# Designing a minibinder for a Sphingomonas DUF3060 protein

The target is a DUF3060 domain-containing protein from Sphingomonas.

Target sequence: MRDVRKLTLMILAPIAAGWAIPAQAQTEFSGAGETSEIHCDGGSVQVEGADNTLVIHGPCKSLSVAGASNRITIALDAQSAIRVEGADNEIRWSAPGKARPKLSVTGAGNRVSRQP

Starting binder: DMDAFIAFMEALPEDDDTTGTETGDKLKNIQKKLKKTIKAFKRTYKALKKERKKGKKGSKKEKKLYRAFKATFKAMMMILKQYIKLRIKRLANQ

This is the structural model for those sequences.
Amino acid sequence: MRDVRKLTLMILAPIAAGWAIPAQAQTEFSGAGETSEIHCDGGSVQVEGADNTLVIHGPCKSLSVAGASNRITIALDAQSAIRVEGADNEIRWSAPGKARPKLSVTGAGNRVSRQP
Amino acid sequence: DMDAFIAFMEALPEDDDTTGTETGDKLKNIQKKLKKTIKAFKRTYKALKKERKKGKKGSKKEKKLYRAFKATFKAMMMILKQYIKLRIKRLANQ
């Protein structure tokens, strides 16, 4: 009787191992009027909300911003992307050497510039 | 009617009695943030409307602008919720 239960658990064990999806590291932030620091550790960051001030420590593969009046400073990987959807967001980015992110900026009054 | 909704949001009353309390100062600050997000929402709505007039239904640019419009609407509603919660809290403490 115990061996039948072990056999059932063995069937589930391969399924559980297959459920360990190799996840792309992604940090999600959603806020309103908040100030925060984020560490992306080679991953990506999604920001949603309004009037947030964020410092994002790198290196980051990508940044996606959806909202209004957010102010973000981010350190990017050599191959990176920034996507902005909204209004009046300000993103200041840095990257190694002469590397530049691919930019997709949609909406109104969004500003994306290299940090001095 | 989106234009009517925007007019309603821009006409939300301002609380002139902000003197002397931490709750009153927070309310004044959140009202300022609300006005900023209403303006941001209005701008993305205008951009989306302008793109839709070009007649390319479901274009990549129109879909991106719709997401920007939704993002600013959601952002505005987050601030509005904070404003409403703070007003209710102030009334309960009176």

All the structures and binding effects described here are computed, and none has been measured.

## Contacts with the target's Ala50 and Asp51

The first variant takes the binder's Ala75 to Asn, and predicted binding deteriorates relative to the starting design. Ala75, on the binder's third helix, rests against the target's loop residues Gly49 and Ala50. With Asn there, no reliable bound structure emerges. The likely problem is that a larger, polar side chain cannot fit where a methyl group lies so close to the target's backbone. The starting design remains the parent, the best design so far, on which each new variant is built.

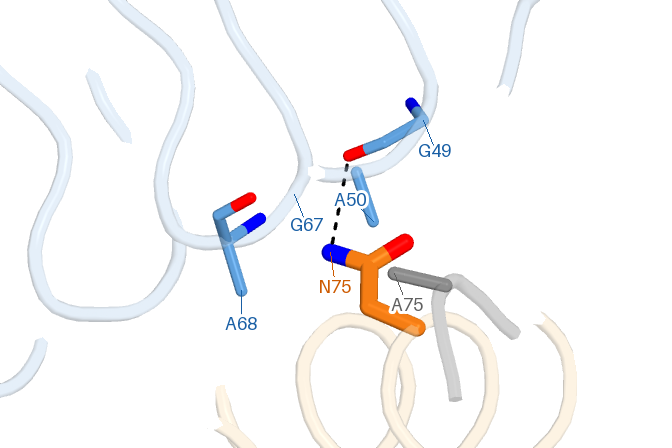
Ala75 to Asn near the target's Gly49, Ala50, Gly67 and Ala68, with the old side chain in gray, the new one in orange and target residues in blue. Only one of the repeated predictions is pictured each time, with dashes for its possible hydrogen bonds; the text goes by what most predictions agree on, which may be fewer bonds.

The combined effect of Lys33 to Arg and Arg43 to Tyr on predicted binding is negative. In the parent, these second-helix residues form salt bridges with the target's Asp51 and Asp88, respectively. Tyr cannot supply the charge that Asp88 pairs with, but the variant's placement on the target is too uncertain to blame either mutation. Neither is kept.

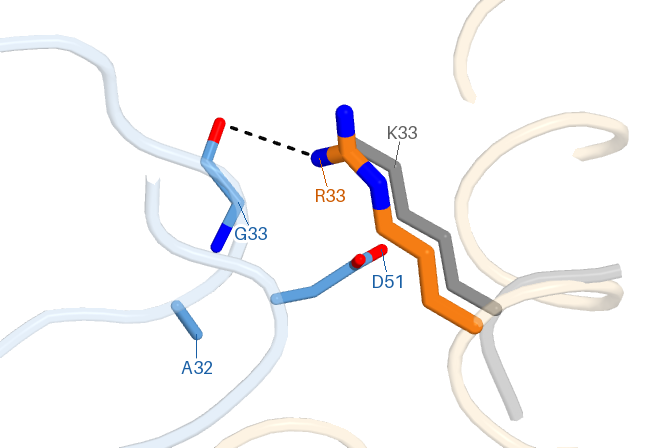
Lys33 to Arg beside the target's Ala32, Gly33 and Asp51.

Carrying Asp25 to Lys, Ile30 to Ala and Ile79 to Val, the binder is predicted to bind much like the parent. Positions 25 and 30 have no consistent contact with the target before or after. Ile79 leans on the target's Ala32 and Ala50, which the shorter Val only grazes. Elsewhere, the binder's Ala75 picks up the target's Gly67, while its Thr44 loses Gly86. These small shifts may offset one another, and the parent stays.

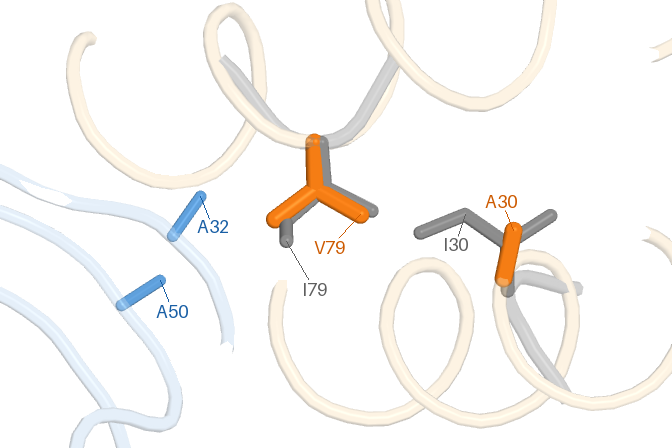
Ile79 to Val and Ile30 to Ala, with the target's Ala32 and Ala50.

## Along the third helix

After Arg67 to Asn, the binder is expected to bind about as before. Arg67 forms a salt bridge with the target's Glu85 but also sits near the target's positively charged Arg83. Asn hardly reaches Glu85, so an attraction and a repulsion disappear together, which could explain the even result. Arg67 is retained.

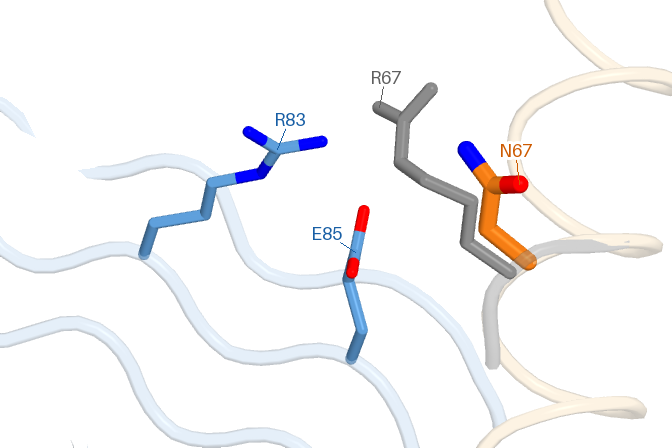
Arg67 to Asn opposite the target's Arg83 and Glu85.

Lys64 to Glu strengthens predicted binding to the target. Lys64 hydrogen-bonds to the target's Ser104 and lies against Thr106, and Glu keeps only the Thr106 contact. Elsewhere, the binder's Ala75 gains the target's Gly67, its Lys36 no longer sits near the like-charged Arg71, and its Thr44 and Leu65 lose some packing. The contacts offer no clear explanation, though a negative charge may suit this lysine-rich binder better. This variant becomes the parent.

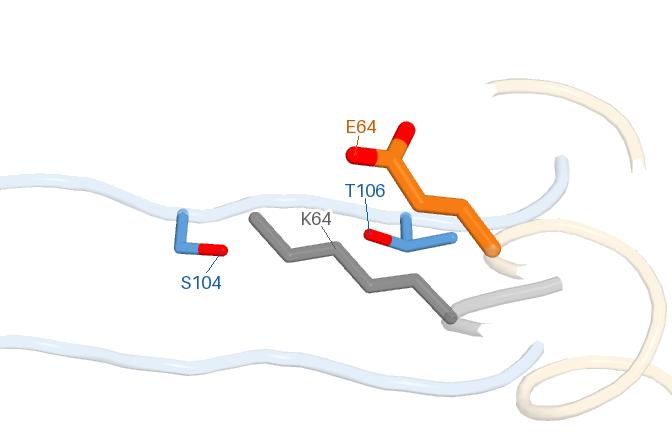
Lys64 to Glu next to the target's Ser104 and Thr106.

For Asn29 to Lys, the prediction is essentially unaltered binding. Neither side chain makes lasting contact with the target from this spot on the second helix. The binder's Lys36 is again close to the target's Arg71, with no evident cost. The mutation is not carried forward.

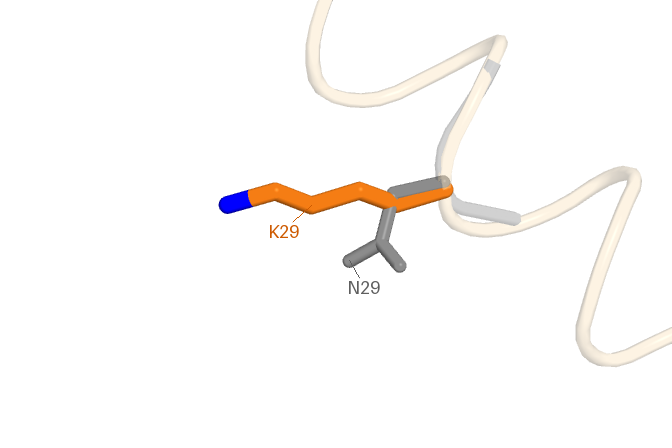
Asn29 to Lys, with no target residue close enough to be drawn.

## Around the target's Ala32 and Gly33

With Met78 to Ile, predicted binding falls below the parent's. Met78, on the third helix, spreads over the target's Gly31, Ala32 and Gly49, whereas Ile reaches only Ala32. Glycines leave the backbone exposed, and a long, flexible Met can probably drape over such a flat patch better than a short, branched Ile. Met78 stays.

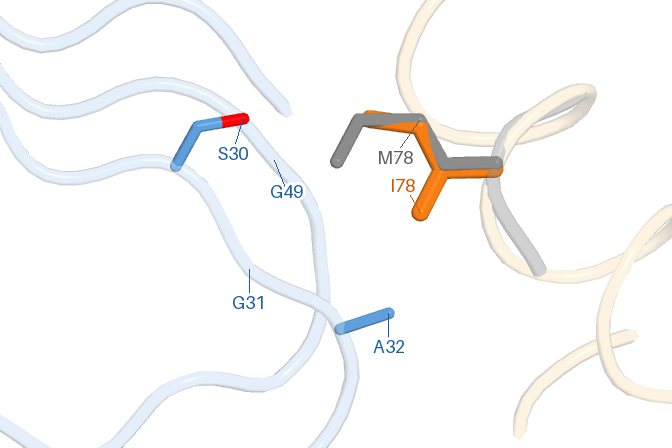
Met78 to Ile over the target's Ser30, Gly31, Ala32 and Gly49.

Together, Lys33 to Ser and Gln82 to Lys have a positive effect on computed binding. In this parent, the binder's Lys33 lies against the target's Gly33 and Asp51 and hydrogen-bonds to the Gly33 backbone. Ser instead hydrogen-bonds to Asp51. On the third helix, Gln82 only brushes the target's Ala32, while Lys hydrogen-bonds to that residue's backbone and forms a salt bridge with Glu34. The binder's Thr37 also settles against the target's Ala50. Either mutation could contribute, and both pass into the new parent.

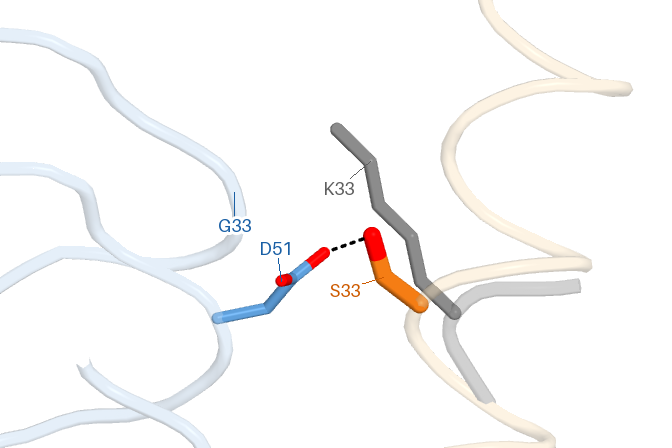
Lys33 to Ser beside the target's Gly33 and Asp51.

## Facing the target's Ala66 and Glu85

Bearing Glu64 to Met and Ala71 to Asp, the binder is predicted to bind far worse than the parent. Met still touches the target's Thr106, as Glu does. Ala71 sits against the target's Ala66 and Glu85, and Asp keeps the Ala66 contact but brings a negative charge up to Glu85. That repulsion is a plausible cause, although the loss of Glu64 may share the blame. Both mutations are dropped.

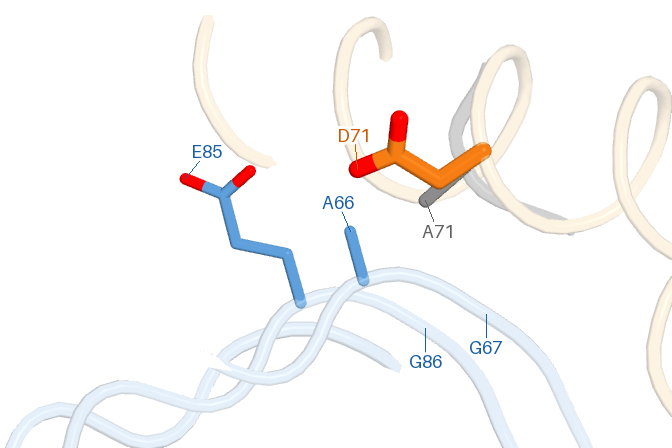
Ala71 to Asp among the target's Ala66, Gly67, Glu85 and Gly86.

After Ala71 to Gly alone, the binder is expected to bind much more loosely. Without the methyl group, position 71 makes only glancing contact with the target's Ala66, Gly67 and Glu85, and the binder's Lys82 loses its hydrogen bond to the target's Ala32. Gly also tends to destabilize helices. Taken with the Asp variant, this suggests the site needs a small, uncharged side chain that fills the gap and supports the helix. Ala71 remains.

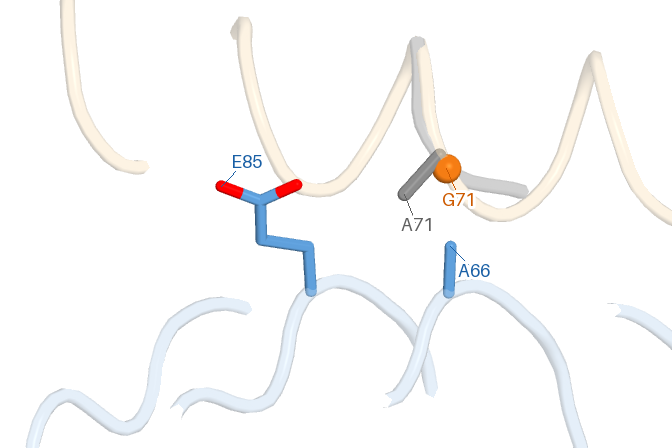
Ala71 to Gly near the target's Ala66 and Glu85, with the old binder laid onto the new pose.

## Polar contacts around the rim

The combination of Lys36 to Glu, Thr44 to Ser and Glu64 to Arg greatly weakens predicted binding. The binder's Lys36 forms a salt bridge with the target's Asp51 and touches Ser69, and Glu turns that attraction into repulsion. Thr44 rests on the target's Ala87, which Ser scarcely meets. Arg64 keeps the contact with the target's Thr106 but restores a positive charge where Lys fared worse than Glu. Each mutation has a plausible cost, so none can be singled out, and the parent is unchanged.

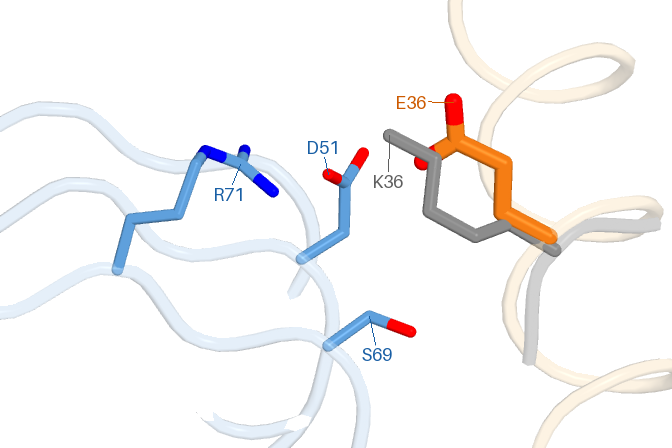
Lys36 to Glu near the target's Asp51, Ser69 and Arg71.

The calculation for Lys82 to Asn gives impaired binding. Short and neutral, Asn loses both the salt bridge to the target's Glu34 and the hydrogen bond to the Ala32 backbone. It only skims Ala32, much as the original Gln did. This single mutation supports a role for the reach and charge of Lys82, which is kept.

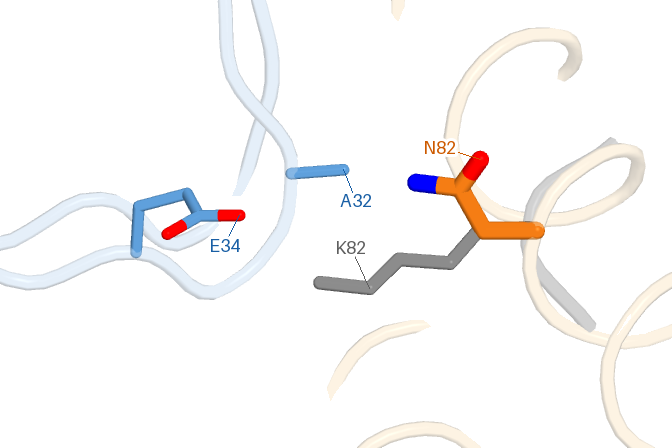
Lys82 to Asn by the target's Ala32 and Glu34.

With Lys36 to Leu, Met78 to His and Lys82 to Trp, predicted binding deteriorates sharply. The variant gives up the lysines that pair with the target's Asp51 and Glu34, along with the Met that covers its Ser30, Gly31 and Gly49. No dependable complex is predicted, so the new side chains cannot be judged individually. Removing so many anchors at once is probably too much, and the variant is set aside.

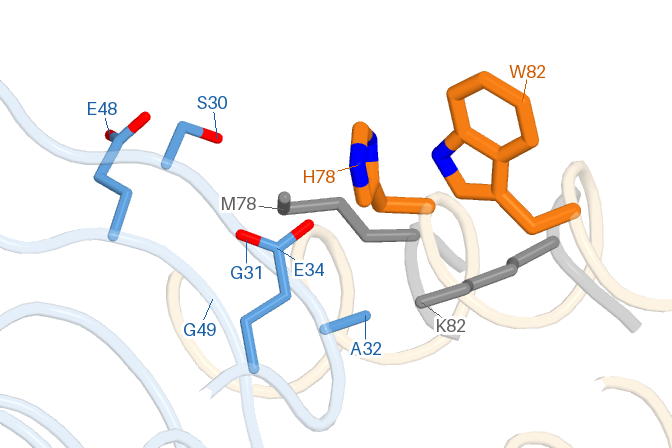
Met78 to His and Lys82 to Trp, with the target's Ser30, Gly31, Ala32, Glu34, Glu48 and Gly49.

The effect of Ser33 to Ala on computed binding is negative. Ala still touches the target's Asp51 but has no hydroxyl to hydrogen-bond with it. Since that hydroxyl is the only difference between the side chains, the bond appears to matter, and small size alone is not enough. Ser33 stays.

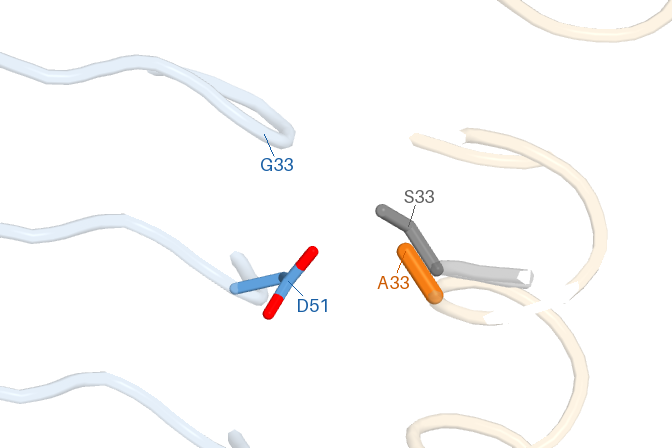
Ser33 to Ala beside the target's Gly33 and Asp51.

## Beside the target's loops, and beyond them

Carrying Ile79 to Val by itself, the binder is predicted to bind better than the parent. As before, Val sits more lightly than Ile on the target's Ala32 and Ala50, and no new contact explains the gain. A smaller side chain may let the helix seat more comfortably. The same mutation made no net difference in an earlier parent alongside Asp25 to Lys and Ile30 to Ala, so its benefit seems to depend on context. Val79 joins the parent.

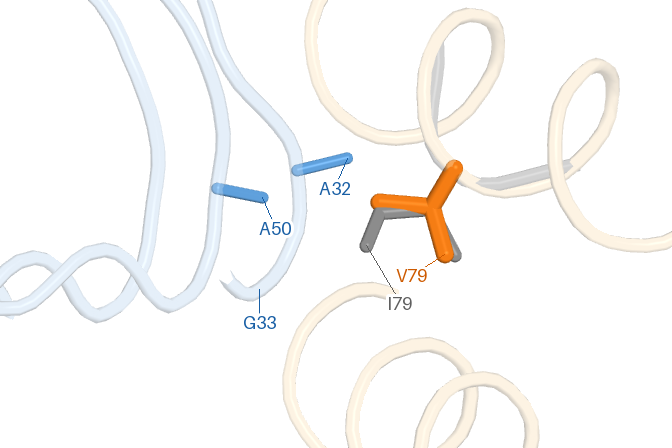
Ile79 to Val near the target's Ala32, Gly33 and Ala50.

After Gly20 to Asn, Thr37 to Ala and Arg43 to Lys, the binder is expected to bind tighter. Position 20 is in a binder loop and has no regular contact with the target either way. Thr37 presses on the target's Ala50, while Ala only grazes its Ala50 and Ala68. Lys43 preserves Arg's packing and salt bridge with the target's Asp88. The binder's Ala68 gains contact with the target's Thr106, and its Ala40 loses Asp88. Less bulk on the second helix may help, but the gain cannot be assigned to one mutation. All three are carried forward.

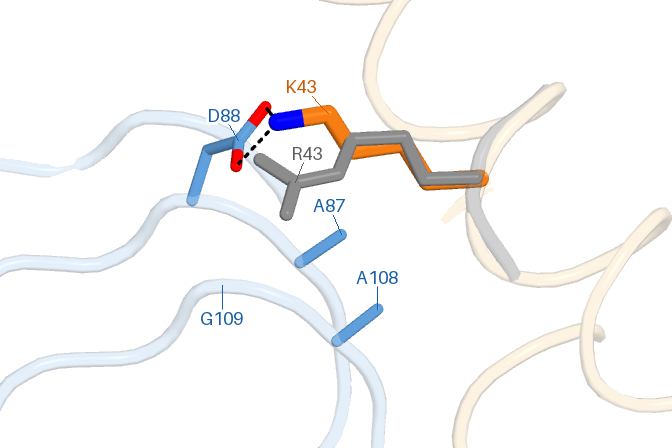
Arg43 to Lys near the target's Ala87, Asp88, Ala108 and Gly109.

Lys89 to Glu and Leu91 to Ala leave predicted binding about the same. Both positions lie near the end of the binder's third helix and make no sustained contact with the target, before or after, which fits the neutral result. The parent is retained.

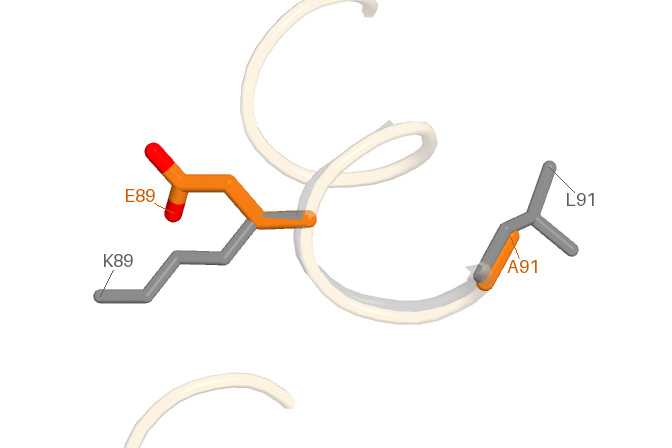
Lys89 to Glu and Leu91 to Ala, with no target residue close enough to be drawn.

## What this target wants from a binder

The best design overall carries Asn20, Ser33, Ala37, Lys43, Glu64, Val79 and Lys82 in place of the starting residues. It is predicted to bind far better than the starting design, and its interface is modelled with confidence.

Final binder: DMDAFIAFMEALPEDDDTTNTETGDKLKNIQKSLKKAIKAFKKTYKALKKERKKGKKGSKKEKELYRAFKATFKAMMMVLKKYIKLRIKRLANQ

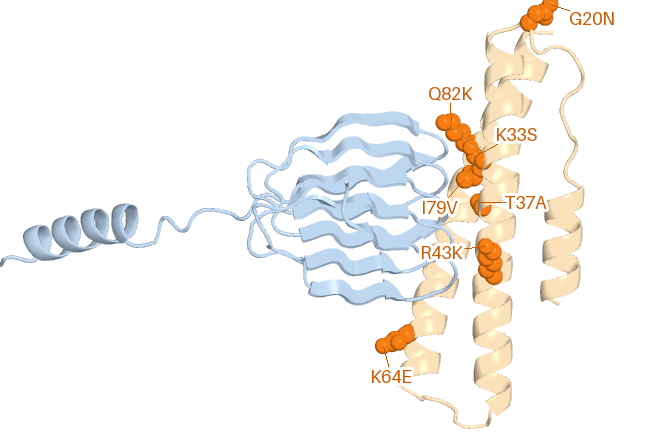
The whole final complex, with the target in pale blue, the binder in pale orange and the side chains that differ from the start as orange spheres.

The predictions favor small side chains where the binder's helices meet the target's glycine- and alanine-rich surface. Ala71 and Ala75 have the strongest support, since Gly at 71 and Asn at 75 each lower predicted binding on their own. The binder's Ala40, Thr44, Ala68 and Thr72 extend this close packing. Val suits position 79 in the later design, while position 78 prefers the reach of Met to the branching of Ile.

Around that center, the predictions favor partners for the target's acidic residues: Lys82 for Glu34, and Ser33 and Lys36 for Asp51. The binder's Lys43 and Lys74 also pair with the target's Asp88 and Glu48, though their contributions are never isolated. Positive charge does not help everywhere, as Glu beats Lys at binder position 64 and Arg67 can give way to Asn with little change.

The changes to avoid, going by these predictions, are crowding position 75, emptying position 71, and removing the hydroxyl at 33 or the long, charged side chain at 82. Acidic residues facing the target's Asp51 or Glu85 also look risky, although that evidence comes from variants with several mutations.